Sequence variants of a nanobody against a nucleotidyltransferase domain

The target is a nucleotidyltransferase domain-containing protein, and the sequence used here may represent just one domain of it.

Target sequence: MTLDEAKIKEISDIIVKKTRPKKIYLFGSHAKGTAKPESDLDLLIIADMPGPKNKRSLAVRRLFPNRDFSLDVFVYHEDEYNEEVGIANTLATTVAREGKLIYAG

Starting nanobody (VHH) sequence: QVQLVESGGGLVQAGGSLRLSCAASGFTVSFYIMGWYRQAPGKQRELVAAILIFGTTQYADFVKGRFTISRGNAKNTVYLQMNSLSVEDTAVYYCATLPANADSLAEGAYWGQGTQVTVSS

Co-folded model of the target and the binder:
Amino acid sequence: MTLDEAKIKEISDIIVKKTRPKKIYLFGSHAKGTAKPESDLDLLIIADMPGPKNKRSLAVRRLFPNRDFSLDVFVYHEDEYNEEVGIANTLATTVAREGKLIYAG
Amino acid sequence: QVQLVESGGGLVQAGGSLRLSCAASGFTVSFYIMGWYRQAPGKQRELVAAILIFGTTQYADFVKGRFTISRGNAKNTVYLQMNSLSVEDTAVYYCATLPANADSLAEGAYWGQGTQVTVSS
């Protein structure tokens, strides 16, 4: 089942309530309008979550333990994002160019 | 040809209400971040409210629940309902677009001509 805008907003709202992010970007096939039923939901989140990036990502994925969609989440601190966005061919640069801002706190 | 046309401004007593409209042509409002901004004489233009592409809204702190941004996709129009107006709300109000990938809501990318709102005591 392909995620529609209402479902993506619902997922975003859950993340906002639990993590209080500064921003959420949608990227990948859903942002480009080319998503298929098996496509990942790709999110880049800017938030002050503790720990290394992989632990932050896991904490977000655990908010959806029974999900029937693929969730690919990257959680940056703001300074990490700002530093990486200045470096060509990084995820942050790609998201800054092609992502869609779906939440701002 | 891209156009943003604001309307609905005017003179209103403190405590009153106004509804601003921003009719868009040449593009689809739901594909962009849409915002209302205001500029009082001698001050810098400031964000009032924004609506993101999936309908999430953001408001400046001074709004304090008095204003509501909304979008009428069938009419390709963005609205600002302003209630409980005070003299400090007197300004020219501008509709603006931002690209969906914007990194800040502080400044619009494409602007309407503005509509005057004047709140009398």

The site on the target combines helix residues (Glu5, Ile8, Lys9, Ser12, Asp13, Val16, Tyr81, Ala96 and Arg97), strand residues (Lys23, Tyr25 and Lys100 through Ala104) and the loop residues Gly99 and Gly105. Each chain is numbered sequentially, so nanobody positions do not follow an antibody numbering scheme. All structures and outcomes described here are computed predictions, untested by experiment.

Each round mutates the running best, which at first is the starting nanobody, and is judged against it.

Round 1. The nanobody receives tryptophan in place of Leu52 in CDR2 and tyrosine in place of Ala100 in CDR3. Predicted binding is reduced. Neither the start nor this variant can be placed reliably on the target, so contacts cannot explain the result, and neither mutation can be singled out. The start remains the running best.

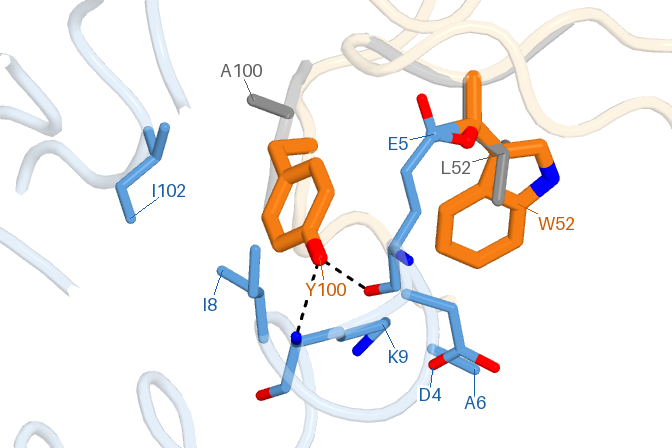
Tryptophan in place of Leu52 and tyrosine in place of Ala100, with the old binder laid onto the new pose, old side chains in gray, new ones in orange and target residues, including Glu5, Ile8, Lys9 and Ile102, in blue. Throughout, dashed lines are the polar contacts of just the one model drawn; the description keeps to bonds found in a majority of the models.

Round 2. With phenylalanine in place of Thr56 in CDR2, the modelled interaction gets much stronger. The nanobody now adopts a well-defined position, with the new ring against target helix residues Lys9, Ser12, Asp13 and Val16 and the target strand's Tyr103. A broad aromatic side chain probably anchors the complex by spanning helix and strand. The mutation is carried forward.

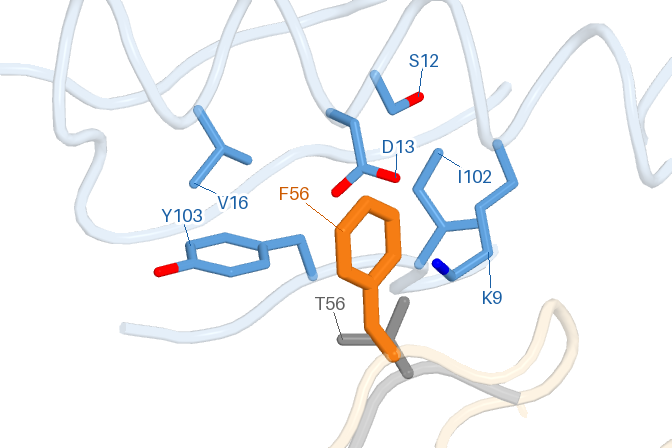
Phenylalanine in place of Thr56, with target Lys9, Ser12, Asp13, Val16 and Tyr103.

Round 3. Isoleucine in place of Asn101 in CDR3 is predicted to destabilize the complex. Asparagine hydrogen-bonds to the backbone of target Ala96 and Arg97, whereas isoleucine only grazes target Arg97 through Lys100. A hydrocarbon side chain cannot form those bonds, which likely explains the loss. Asn101 stays.

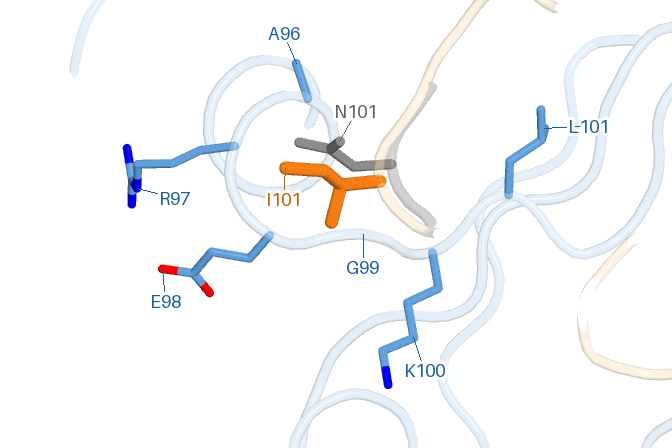
Isoleucine in place of Asn101, with target Ala96 through Leu101.

Round 4. Leucine goes in place of Phe54 in CDR2, and predicted binding is improved. Both side chains rest against target Glu5, Ile8 and Ile102, but leucine trades a contact with target Leu26 for one with Lys9. Its smaller, branched shape may sit more comfortably beside the helix while still covering the two isoleucines. Leu54 joins the running best.

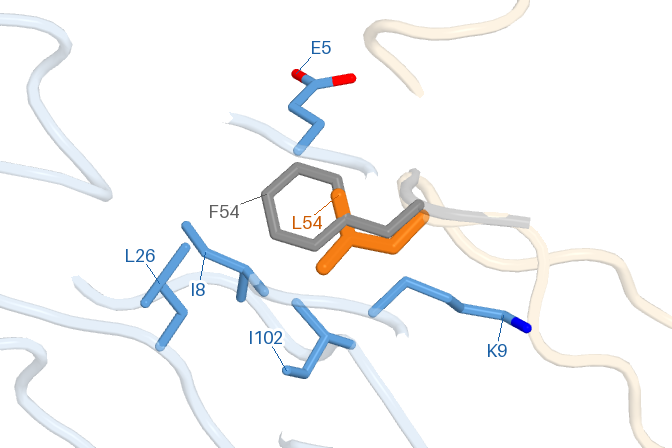
Leucine in place of Phe54, with target Glu5, Ile8, Lys9, Leu26 and Ile102.

Round 5. Isoleucine in place of Val29 in CDR1 leaves predicted binding essentially unchanged. Neither residue keeps a consistent contact with the target, so one extra carbon presumably has little to act on. The mutation is not kept.

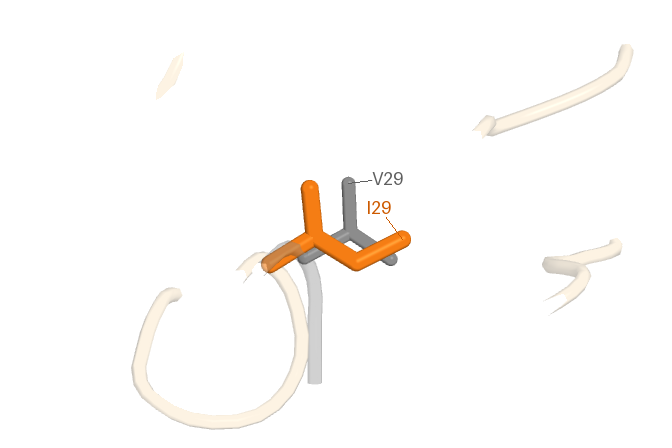
Isoleucine in place of Val29, with no target residue near enough to draw.

Round 6. Arginine in place of Asn101 is predicted to be harmful. The asparagine's hydrogen bond to the backbone of target Arg97 gives way to glancing contacts with target Ala96, Arg97 and Gly99 through Leu101. Arginine can donate hydrogen bonds too, but is probably too long to present them in the same spot. Asn101 is retained.

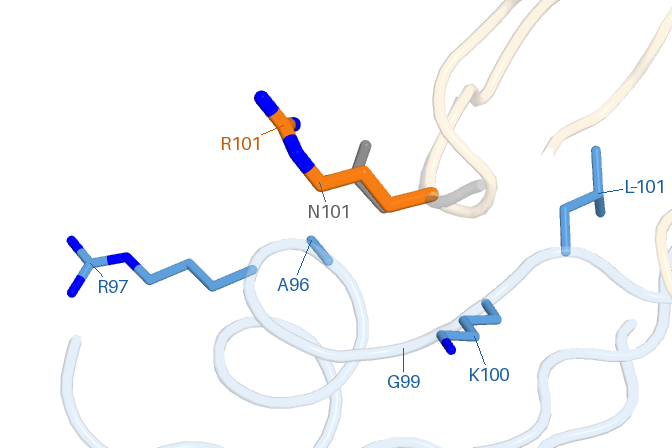
Arginine in place of Asn101, with target Ala96, Arg97, Gly99, Lys100 and Leu101.

Round 7. With tyrosine in place of Ala102 in CDR3, the modelled interaction gets much weaker. Both residues merely brush target Tyr25 and Leu101, so the contacts do not account for the drop. One possibility is that the loop cannot hold a large ring without shifting. Ala102 stays.

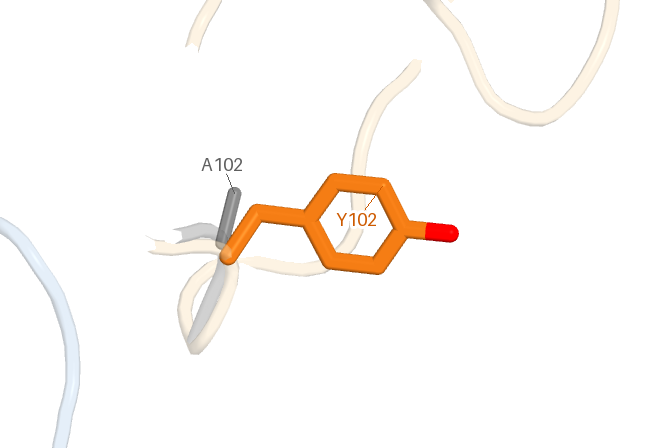
Tyrosine in place of Ala102, with no target residue close enough to be drawn.

Round 8. Tryptophan in place of Ile33 in CDR1, together with tyrosine in place of Asp103 in CDR3, is predicted to destabilize the complex severely. Beforehand, Ile33 lies against target Leu101 and Asp103 makes a backbone hydrogen bond to target Lys23. Afterwards, the nanobody's placement becomes uncertain. Added bulk at either position could be responsible, and both mutations are dropped.

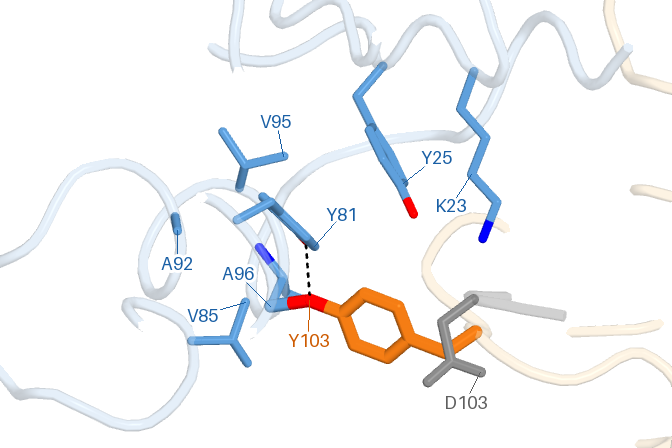
Tyrosine in place of Asp103, with target residues including Lys23, Tyr25, Tyr81 and Ala96.

Round 9. Threonine in place of Phe56 restores the starting residue, and predicted binding is greatly reduced. Threonine still reaches target Tyr103 but loses the helix contacts at Lys9, Ser12, Asp13 and Val16. Nanobody Leu52 also comes away from target Leu101, suggesting that the ring helps seat the rest of CDR2. Phe56 is kept.

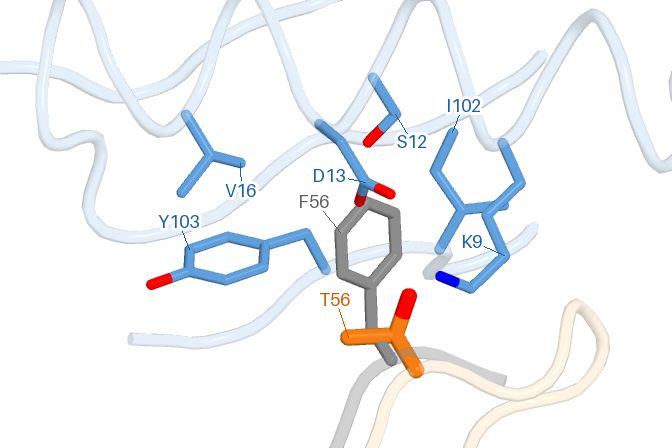
Threonine in place of Phe56, with target Lys9, Ser12, Asp13, Val16 and Tyr103.

Round 10. Serine in place of Asp103 is predicted to be helpful. The backbone hydrogen bond to target Lys23 persists, and the nanobody's neighbouring Ala102 gains a backbone hydrogen bond to target Tyr25. An uncharged side chain may let this stretch of CDR3 settle closer to the target. Ser103 enters the running best.

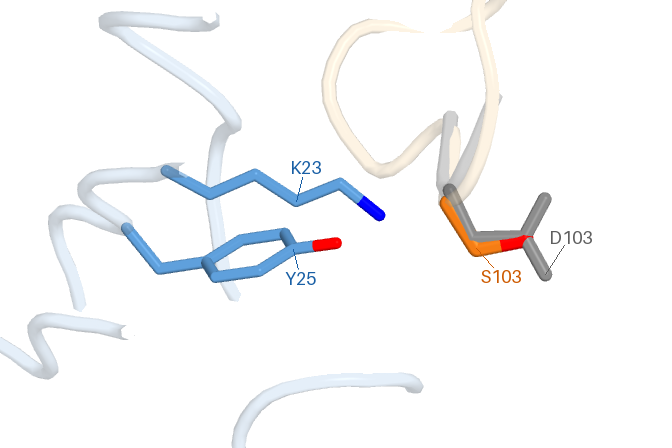
Serine in place of Asp103, with target Lys23 and Tyr25.

Round 11. With leucine in place of Ala102, predicted binding is sharply reduced. The backbone hydrogen bond to target Tyr25 disappears, leucine makes only faint contact with target Leu101, and nanobody Asn101 loses its bond to the backbone of target Ala96. Taken with round 7, this suggests that bulk here, aromatic or aliphatic, displaces the loop. Alanine remains.

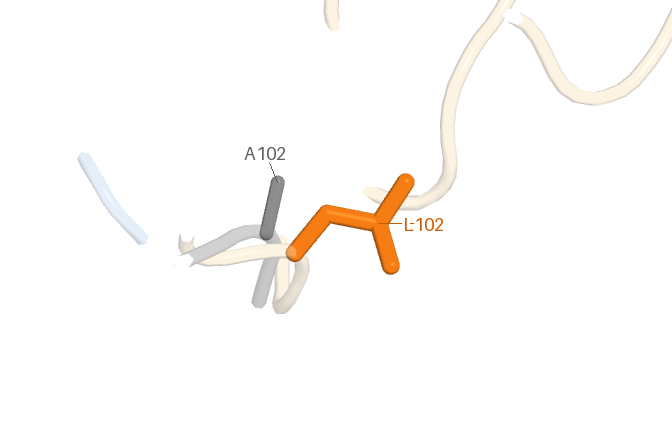
Leucine in place of Ala102, with no target residue within drawing distance.

Round 12. Threonine is again put in place of Phe56, now in the design carrying Ser103, and the modelled interaction gets weaker. As before, the position gives up the target helix and keeps only target Tyr103, while nanobody Leu52 parts from target Leu101. Threonine appears too short to span the gap, and Phe56 stays.

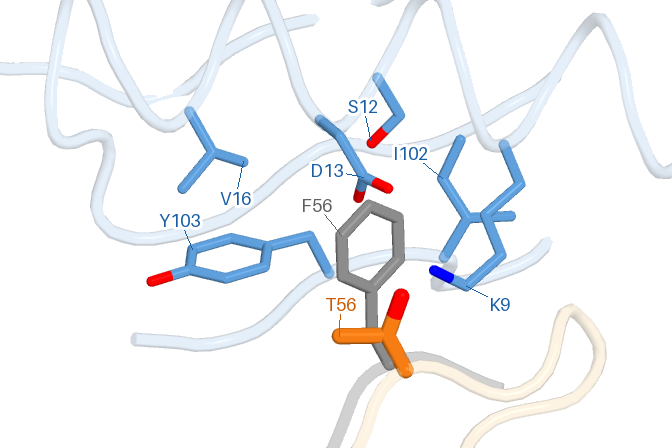
Threonine in place of Phe56, with target Lys9, Ser12, Asp13, Val16, Ile102 and Tyr103.

Round 13. Tryptophan in place of Ala100 is predicted to be very harmful. It preserves alanine's contact with target Lys100 and the main-chain hydrogen bond with target Leu101, and even adds contacts with target Glu98 and Gly99. The contacts alone therefore do not explain the result, though fitting so large a ring beside paired backbones may introduce strain. More contact need not mean a better fit, and Ala100 is retained.

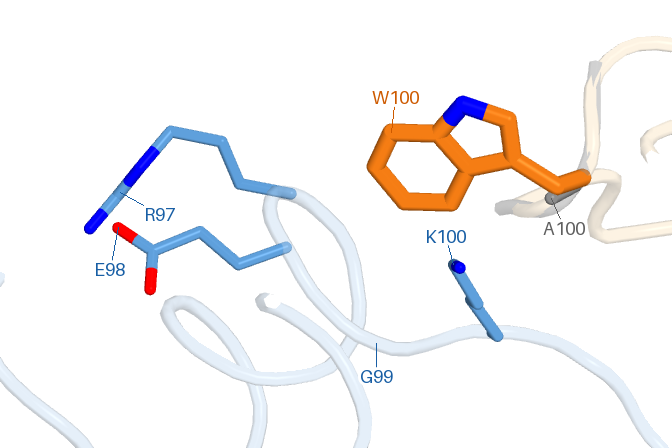
Tryptophan in place of Ala100, with target Arg97, Glu98, Gly99 and Lys100.

Round 14. Asparagine in place of Gln58 in CDR2 and glutamine in place of Ser103 in CDR3 are together predicted to stabilize the complex. Gln58 leans on target Ala104 and hydrogen-bonds to the backbone of target Gly105, whereas the shorter Asn58 bonds to the backbone of both. Gln103 keeps the backbone bond to target Lys23, adds hydrogen bonds to target Tyr25 and Tyr81, and rests against target Ala96. Its long, neutral amide plausibly suits the tyrosine hydroxyls. Either mutation or both may supply the gain, and both are carried forward.

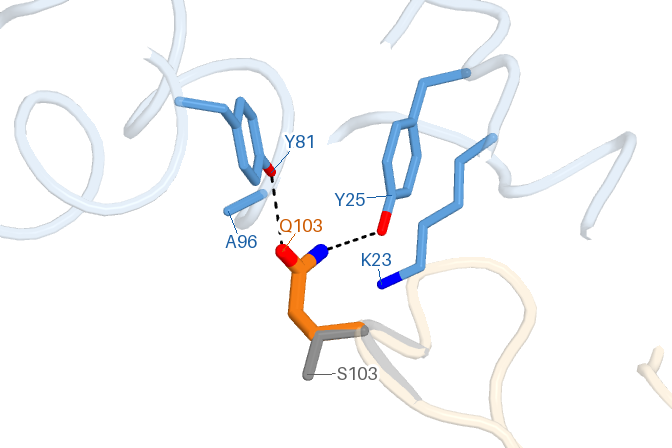
Glutamine in place of Ser103, with target Lys23, Tyr25, Tyr81 and Ala96.

Round 15. The nanobody takes glycine in place of Asn101 and serine in place of Gln103, and predicted binding is reduced. Glycine loses the bonds to the backbone of target Ala96 and Arg97 and only skims the nearby surface. Serine holds just the backbone bond to target Lys23, and nanobody Ala102 no longer bonds to target Tyr25. A thinner hydrogen-bond network is the likely cause, though each mutation's share is unknown. Neither is kept.

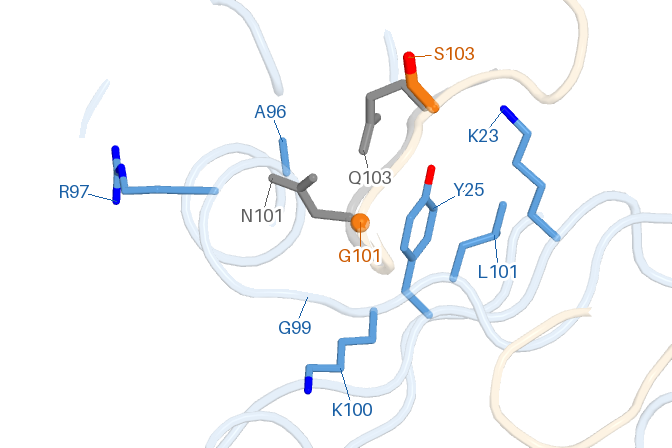
Glycine in place of Asn101 and serine in place of Gln103, with target residues including Lys23, Tyr25, Ala96 and Arg97.

Round 16. With valine in place of Leu54 and leucine in place of Asn101, the modelled interaction gets far weaker. Valine meets the same target residues as Leu54, while the new leucine exchanges hydrogen bonds to the target backbone for packing against target Arg97, Glu98 and Gly99. Elsewhere in the nanobody, Ile53 loses contact with target Ile102, Asn58 its bond to target Gly105, and Ala102 its bond to target Tyr25. A new salt bridge from nanobody Arg71 to target Glu5 does not compensate. Earlier rounds make position 101 a suspect, but valine may contribute, and both mutations are set aside.

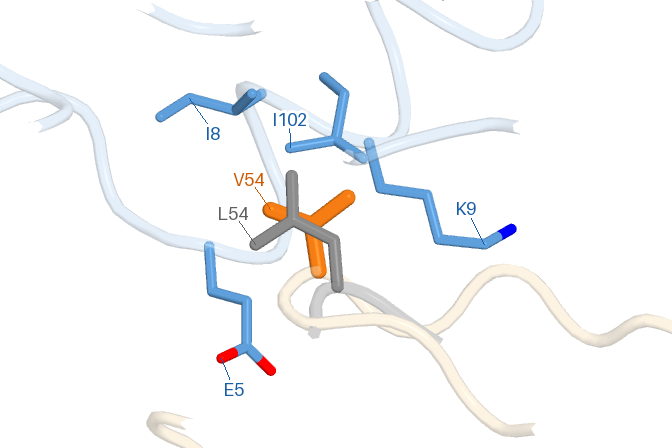
Valine in place of Leu54, with target Glu5, Ile8, Lys9 and Ile102.

The best design overall comes from round 14, with predicted binding greatly improved over the start and a confidently modelled interface. It carries leucine in place of Phe54, phenylalanine in place of Thr56, asparagine in place of Gln58 and glutamine in place of Asp103.

Final nanobody sequence: QVQLVESGGGLVQAGGSLRLSCAASGFTVSFYIMGWYRQAPGKQRELVAAILILGFTNYADFVKGRFTISRGNAKNTVYLQMNSLSVEDTAVYYCATLPANAQSLAEGAYWGQGTQVTVSS

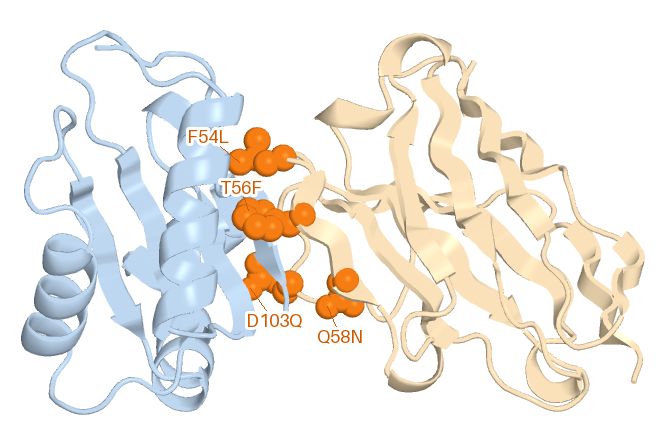
The whole final complex, with the target in pale blue, the nanobody in pale orange and the side chains that differ from the start as orange spheres.

The predictions favor a binder that grips this target with a largely hydrophobic CDR2 and a hydrogen-bonding CDR3. In CDR2, the clearest preference is for phenylalanine at 56, bridging the target's first helix and its Tyr103, with leucine preferred to phenylalanine at 54. Nanobody Leu52 and Ile53, along with Ile33 of CDR1, cover the target strand from Lys100 to Tyr103, and an amide at 58 bonds to the backbone just beyond it, although none of these is varied alone.

In CDR3, the predictions favor small alanines at 100 and 102, whose backbones bond to the target, and asparagine at 101 to reach the backbone of target Ala96 and Arg97. At 103 they favor a neutral polar residue, with glutamine making the most extensive contacts. They argue against shrinking the ring at 56 to threonine, adding bulk at 100 or 102, leaving aspartate at 103, or replacing the short amide at 101 with a hydrophobic or long, charged side chain.